# Substitutions in a nanobody against a Pseudomonas DUF3077 protein

The target, a DUF3077 domain-containing protein from Pseudomonas: MANEPLPELVITGPINRVMELEGKRYALEFVRALGASIRREPIRTKAIADLTRYAVAHPSSVASGIKQVIDMLREA

The starting nanobody: QVQLVETGGGLVQPGGSLRLSCTASGFSVSDYSSNWVRQAPGKGLEWLSSISRSGDEILYADSVKGRFTISRDNAKNTLYLQMNSLQPDDTAVYFCAKTSPPNRPPPRTYWGQGTQVTVSS

Co-folded model of the target and the binder:
């Protein structure tokens, strides 16, 4: 697991908005806990990787919410 | 040392059944959400099913609902996936994954090595 490439996060199917919001809130809470350190490239890159690996093990609706935060981190 | 080991994969004819097992060591299955995920040849990971820490919430992807059943045995620290009515497009490597509760950051995910399921037409 440690040396494998980051899995592709693909969102499919109908999205349950309640579950999506739950996923988004989870990811935002994680980013908030990192605080200002998220602005540093190594920290941000690791946060994206951790969120991605977590999201792919969850229902698509939850993963969709997490992906919104991942996309926000990538655009910064 | 945390370890997840999947077993039960193999070759099966269309319409057949298989039961996958995922045995955990180094932690209790009741401390994490449990998930089944698969990866078909040349494709990304596809989430299939989850069971909550308490066992009260069970979810299935639409593609497997009605055919696959997730269950667990806490005494054996083992997660199961019963797969019925298998079709060729169910051919994939099947992984179990344990995830931290959704209300408790940080995100923590443990993966097994995967077990191959081949449905030959």
């Amino acid at each position: 697991m440690a040396n494998e490439p980051l899995p592709e996060l693909v969102i499919t199917g109908p999205i349950n908005r309640v579950m999506e919001l739950e996923g988004k809130r989870y990811a935002l809470e994680f980013v908030r806990a990192l605080g200002a350190s998220i602005r540093r490239e190594p920290i941000r890159t690791k946060a994206i990787a951790d969120l991605t690996r977590y999201a792919v093990a969850h229902p698509s609706s939850v993963a969709s919410g997490i992906k919104q935060v991942i996309d926000m981190l990538r655009e910064a | 040392q945390v370890q997840l080991v999947e077993t039960g994969g193999g070759l099966v004819q269309p319409g057949g059944s298989l039961r996958l097992s995922c045995t955990a060591s180094g932690f209790s299955v009741s401390d994490y959400s449990s998930n089944w995920v698969r990866q078909a040849p040349g494709k990304g990971l596809e989430w299939l099913s989850s069971i909550s820490r308490s066992g009260d919430e069970i979810l299935y992807a639409d593609s497997v609902k009605g055919r696959f059943t997730i269950s667990r045995d806490n005494a054996k620290n083992t997660l199961y996936l019963q797969m019925n009515s298998l079709q060729p497009d169910d051919t994939a490597v099947y992984f179990c994954a344990k995830t931290s509760p959704p209300n408790r950051p940080p995100p923590r995910t443990y993966w097994g090595q995967g077990t191959q399921v081949t449905v030959s037409s």

The site was mostly helical, with target Y26, E29 and F30 on one stretch and D50, Y54, V56 and A57 on another, alongside loop residues P7, H58 and P59. The nanobody laid its CDR3 loop across the target's Y26, F30 and Y54, while its framework residues L45, W47 and W111 also touched the site.

All structures and binding effects here were predicted by computer, not measured in a laboratory. Residues are numbered sequentially along each chain, not by an antibody scheme. Each trial made one substitution in the current lead, the best binder so far, and was judged against it.

## Trial 1: S100P

S100P was expected to weaken the complex. In CDR3, S100 had hydrogen-bonded to target Y26 and, through its backbone, to target Y54. The variant could not be placed reliably, perhaps because proline restricts the backbone and lacks both a hydroxyl and an amide hydrogen. The starting design remained the lead.

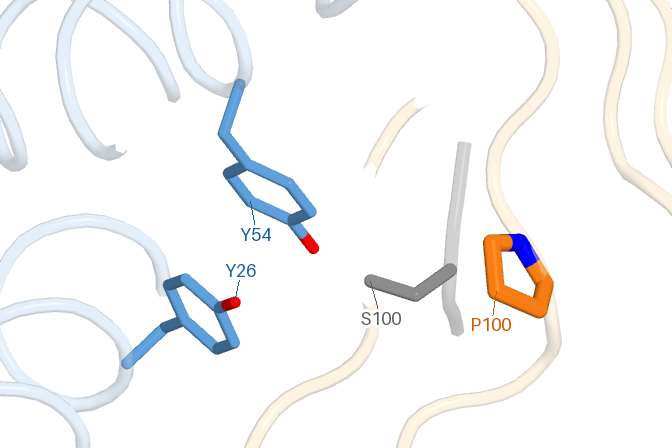
S100P, with the old side chain in gray, the new one in orange, and target Y26 and Y54 in blue. The close-ups each come from a single predicted structure, whose polar contacts are dashed; only those that persist from model to model count as bonds in the text.

## Trial 2: T109A

Predicted binding increased with T109A, which became the current lead. The CDR3 threonine had grazed target R53, Y54 and A57, and alanine brushed only the first two. Elsewhere, binder N35 gained contact with target A57, binder P107 reached target L51, and binder W111 hydrogen-bonded to the backbone of target R53. A smaller side chain may have let the surfaces settle closer.

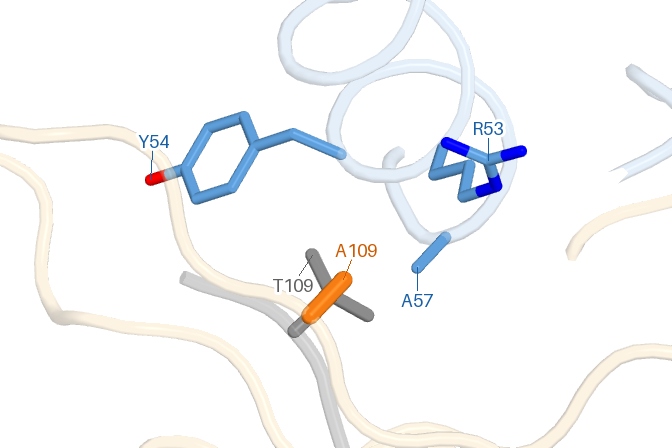
T109A beside target R53, Y54 and A57.

## Trial 3: P107Y

P107Y was a large predicted setback and was discarded. This CDR3 proline had nestled among target Y26, F30, D50, L51 and Y54. With tyrosine, no convincing complex emerged, suggesting that the space suited a compact, rigid ring.

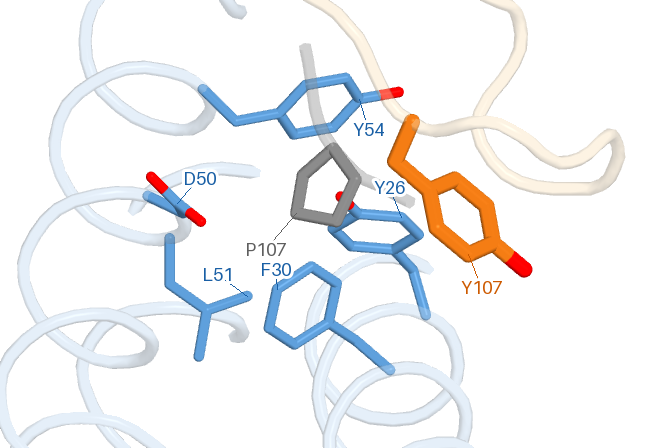
P107Y among target Y26, F30, D50, L51 and Y54.

## Trial 4: R108H

R108H was expected to loosen the complex, so arginine stayed. Both residues made only glancing contact with target Y54 from this CDR3 position, and the contacts did not explain the loss.

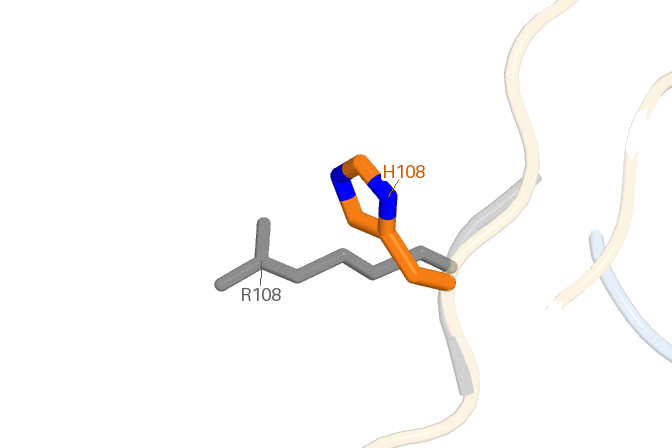
R108H, with no target residue close enough to draw.

## Trial 5: R108Y

Computed binding fell sharply with R108Y, and the lead was unchanged. Arginine had only skimmed target Y54, yet the tyrosine variant had no dependable binding geometry. The position may have mattered indirectly, through the shape of the loop.

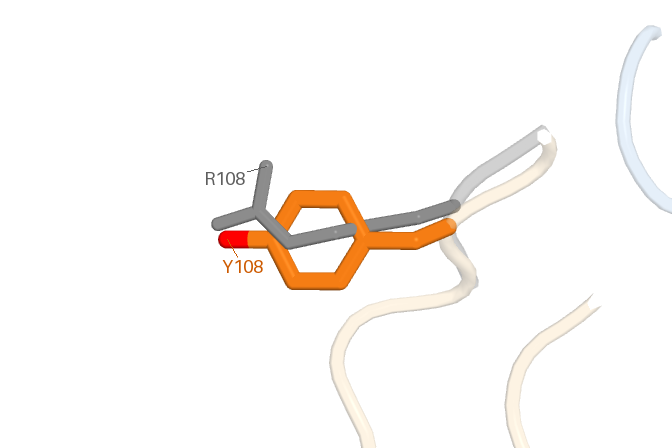
R108Y, with no target residue within drawing distance.

## Trial 6: T99F

T99F amounted to a major predicted setback and was dropped. Near the start of CDR3, T99 had rested against target Y54 and H58. Phenylalanine left the binder's placement uncertain, plausibly because its ring needed more room than those neighbours allowed.

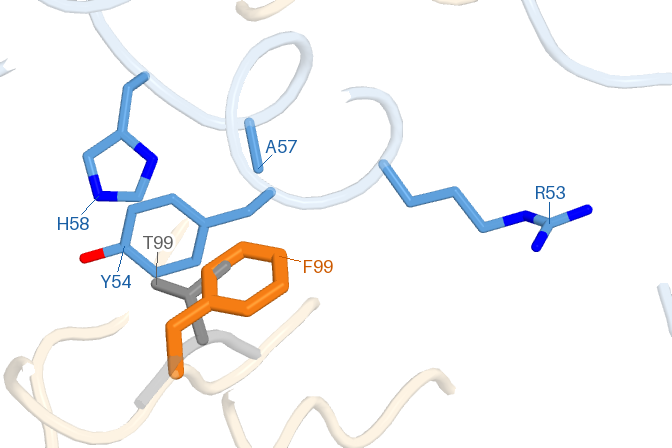
T99F near target R53, Y54, A57 and H58.

## Trial 7: S100Y

S100Y was expected to weaken the complex greatly, so serine was retained. In the current lead, its backbone hydrogen-bonded to target Y54. Tyrosine could in principle make the same bond, but it gave no trustworthy arrangement, and its bulk may have displaced the loop.

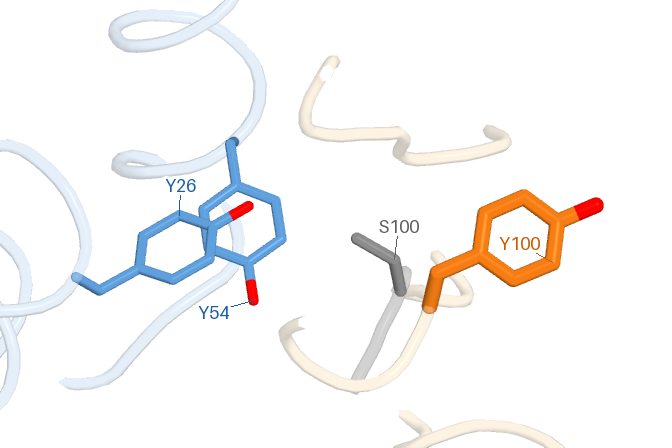
S100Y beside target Y26 and Y54.

## Trial 8: A109K

Predicted binding dropped steeply with A109K, which was not kept. Alanine had sat lightly against target R53 and Y54, whereas the lysine variant found no clear fit. A long, positive side chain could have crowded the interface or been repelled by target R53.

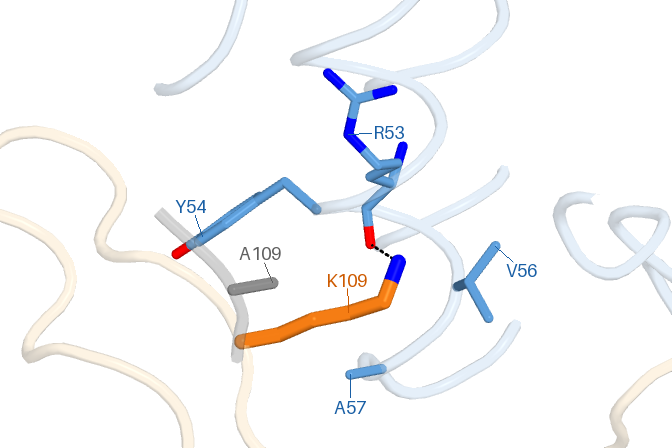
A109K near target R53, Y54, V56 and A57.

## Trial 9: R108N

R108N came out as a predicted setback, leaving the lead in place. Asparagine brushed target Y26 as well as the Y54 that arginine had grazed, but binder W111 lost its hydrogen bond to the backbone of target R53. That change hinted at an effect on how the surrounding chain sat.

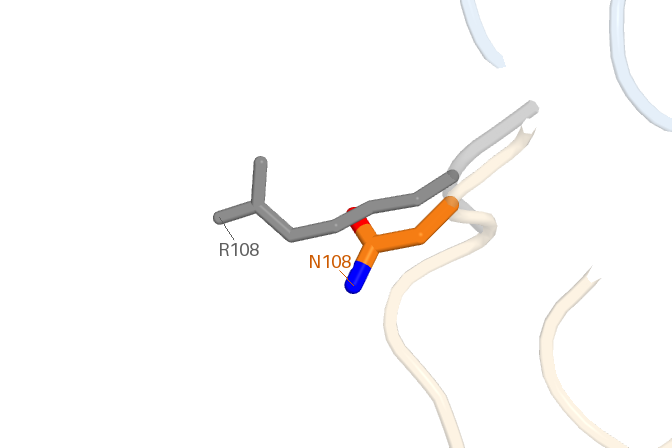
R108N, with no target residue near enough to show.

## Trial 10: A97Q

A97Q was expected to leave the complex far weaker and was set aside. At the base of CDR3, alanine had just reached target A57. The glutamine variant could not be positioned with confidence, possibly for lack of space.

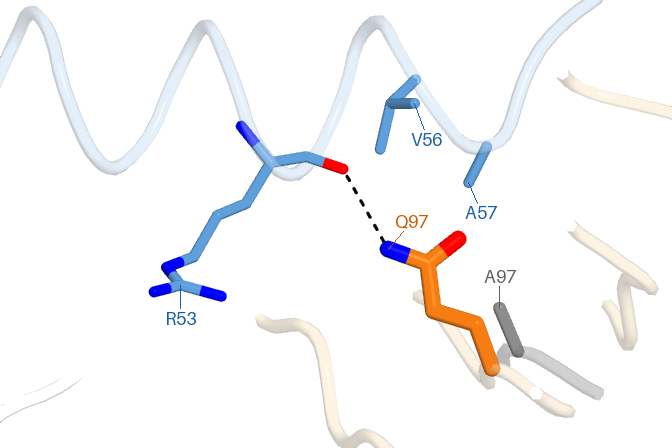
A97Q near target R53, V56 and A57.

## Trial 11: A109S

Modelled binding rose with A109S, making it the current lead. Like alanine, serine only grazed target R53 and Y54, and the bond from binder W111 to the backbone of target R53 disappeared. The contacts therefore did not explain the gain, though a small polar group may have suited these surroundings.

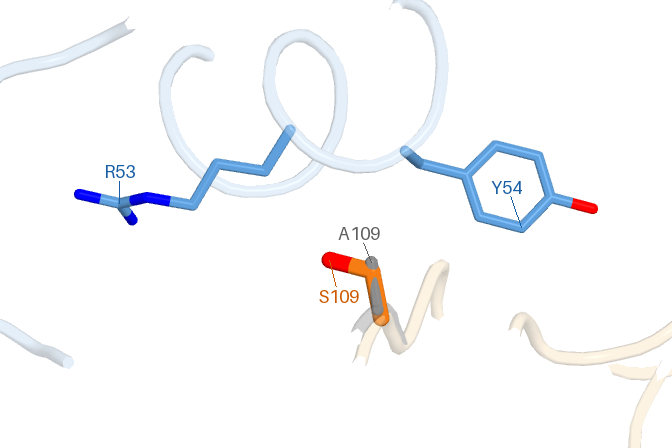
A109S beside target R53 and Y54.

## Trial 12: P102L

P102L was a predicted improvement and joined S109 in the current lead. The CDR3 proline had scarcely met target Y26 and Y54. Leucine pressed against both and reached target E22, H58 and V62. Either the added packing or release from proline's backbone constraint could have helped.

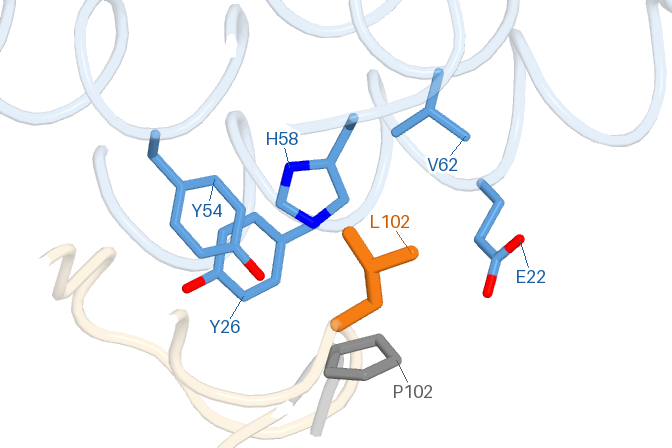
P102L among target E22, Y26, Y54, H58 and V62.

## Trial 13: T99L

T99L was expected to weaken the complex and was not carried forward. Leucine kept threonine's contacts with target Y54 and H58 and added target A57, while the backbone of binder P101 gained a hydrogen bond to target Y54. Extra bulk or the missing hydroxyl may have outweighed those additions.

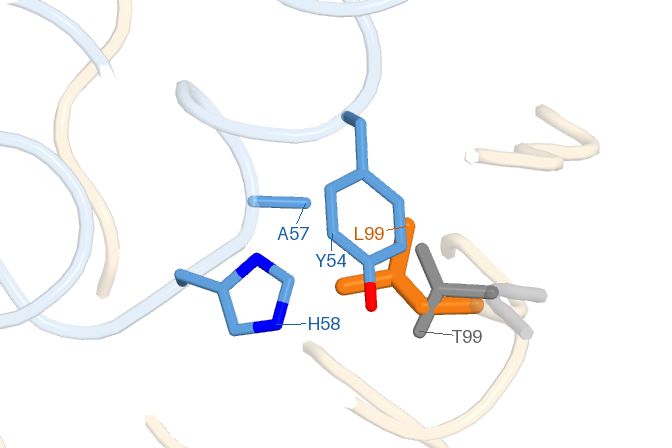
T99L beside target Y54, A57 and H58.

## Trial 14: S50M

Predicted binding decreased with S50M, so the lead kept serine. This CDR2 residue had lightly touched target A57. Methionine found no consistent partner, and binder N35 lost its contact with target A57, suggesting that the longer chain disturbed nearby packing.

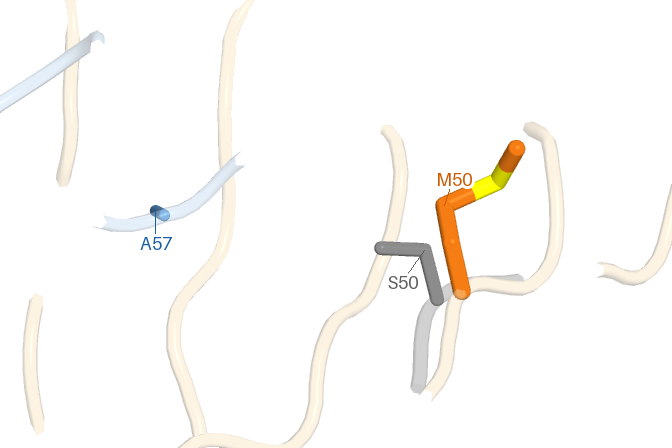
S50M near target A57.

## Trial 15: T99V

T99V was a step back in the predictions, and threonine stayed. Valine still lay against target Y54 and H58, and the backbones of binder P101 and L102 gained hydrogen bonds to target Y54. Since valine nearly matches threonine in shape, the loss pointed to a role for the hydroxyl, although no target contact showed one.

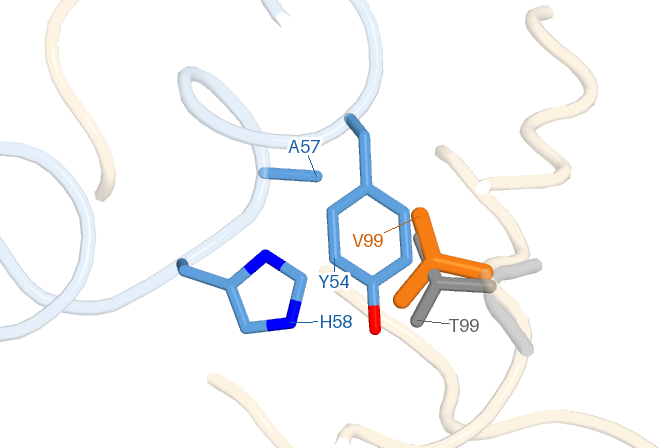
T99V beside target Y54, A57 and H58.

## Trial 16: S50F

S50F was expected to weaken the complex severely and was discarded. It traded a faint contact with target A57 for one with target P59. Hydrogen bonds appeared between binder N35 and the backbone of target A57, the backbones of binder L45 and target E8, and the backbone of binder P101 and target Y54. These gains did not explain the result, but the ring may have forced a less favorable overall fit.

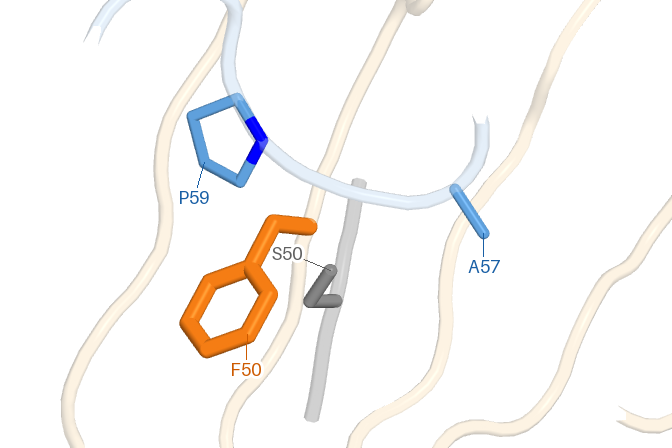
S50F near target A57 and P59.

## Trial 17: P105L

Computed binding increased with P105L, which entered the current lead. Leucine covered the same target residues as the CDR3 proline: Y26, E29 and F30. The backbone of binder R104 gained a hydrogen bond to target Y26, while binder P107 lost contact with target D50. Leucine may have preserved hydrophobic cover while letting the loop adjust.

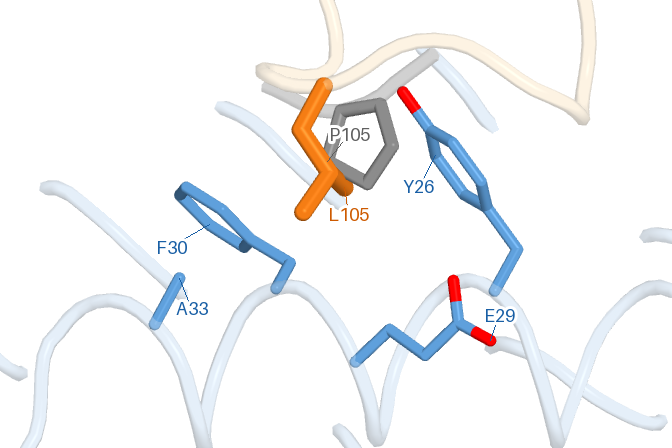
P105L beside target Y26, E29, F30 and A33.

## Trial 18: L102S

L102S was predicted to be roughly neutral, so the lead kept leucine. That side chain had lain against target E22, Y26, Y54 and V62, whereas serine only skimmed the two tyrosines. The earlier gain at this position may thus have owed more to removing proline than to leucine's packing.

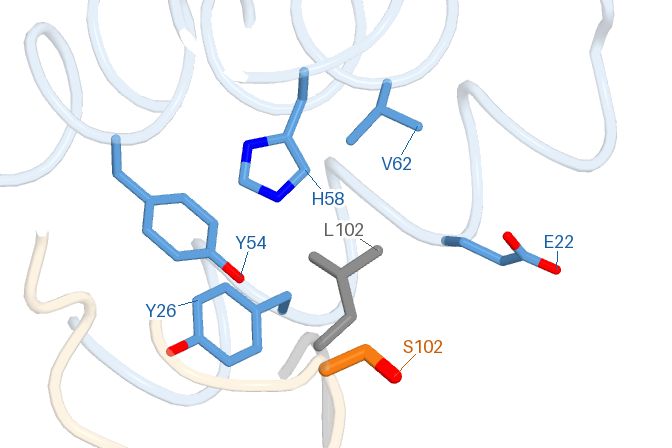
L102S among target E22, Y26, Y54, H58 and V62.

## The resulting design: P102L/P105L/T109S

The best design overall was the lead from trial 17, P102L/P105L/T109S. Its predicted binding was far better than the starting nanobody's, and its interface was modelled with confidence.

Its sequence: QVQLVETGGGLVQPGGSLRLSCTASGFSVSDYSSNWVRQAPGKGLEWLSSISRSGDEILYADSVKGRFTISRDNAKNTLYLQMNSLQPDDTAVYFCAKTSPLNRLPPRSYWGQGTQVTVSS

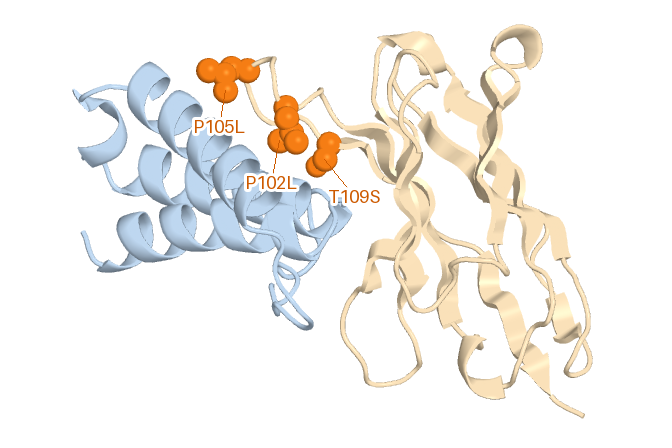
The final complex, with the target in pale blue, the binder in pale orange and the P102L/P105L/T109S side chains as orange spheres.

## What this target wants from a binder

The predictions favored a CDR3 fitted closely over target Y26, F30 and Y54. Binder L105, P106 and P107 supplied nonpolar packing, while the backbones of binder S100, R104 and P106 hydrogen-bonded to the two tyrosines. Binder N35, L45, W47 and W111 covered the neighbouring patch of target P7 and V56 to P59, though none was varied.

Within the binder, the preferred residues were often small: serine at 50, 100 and 109, alanine at 97, and threonine at 99, where even valine fell short. Arginine did best at 108 despite little direct contact. Proline was favored over tyrosine at 107, but leucine beat it at 102 and 105, and serine served about as well as leucine at 102.

The predictions argued against proline at binder position 100 and against large side chains at 50, 97, 99, 100, 107 and 109. Every aromatic substitution tried lowered predicted binding, even though the site itself was rich in aromatic rings.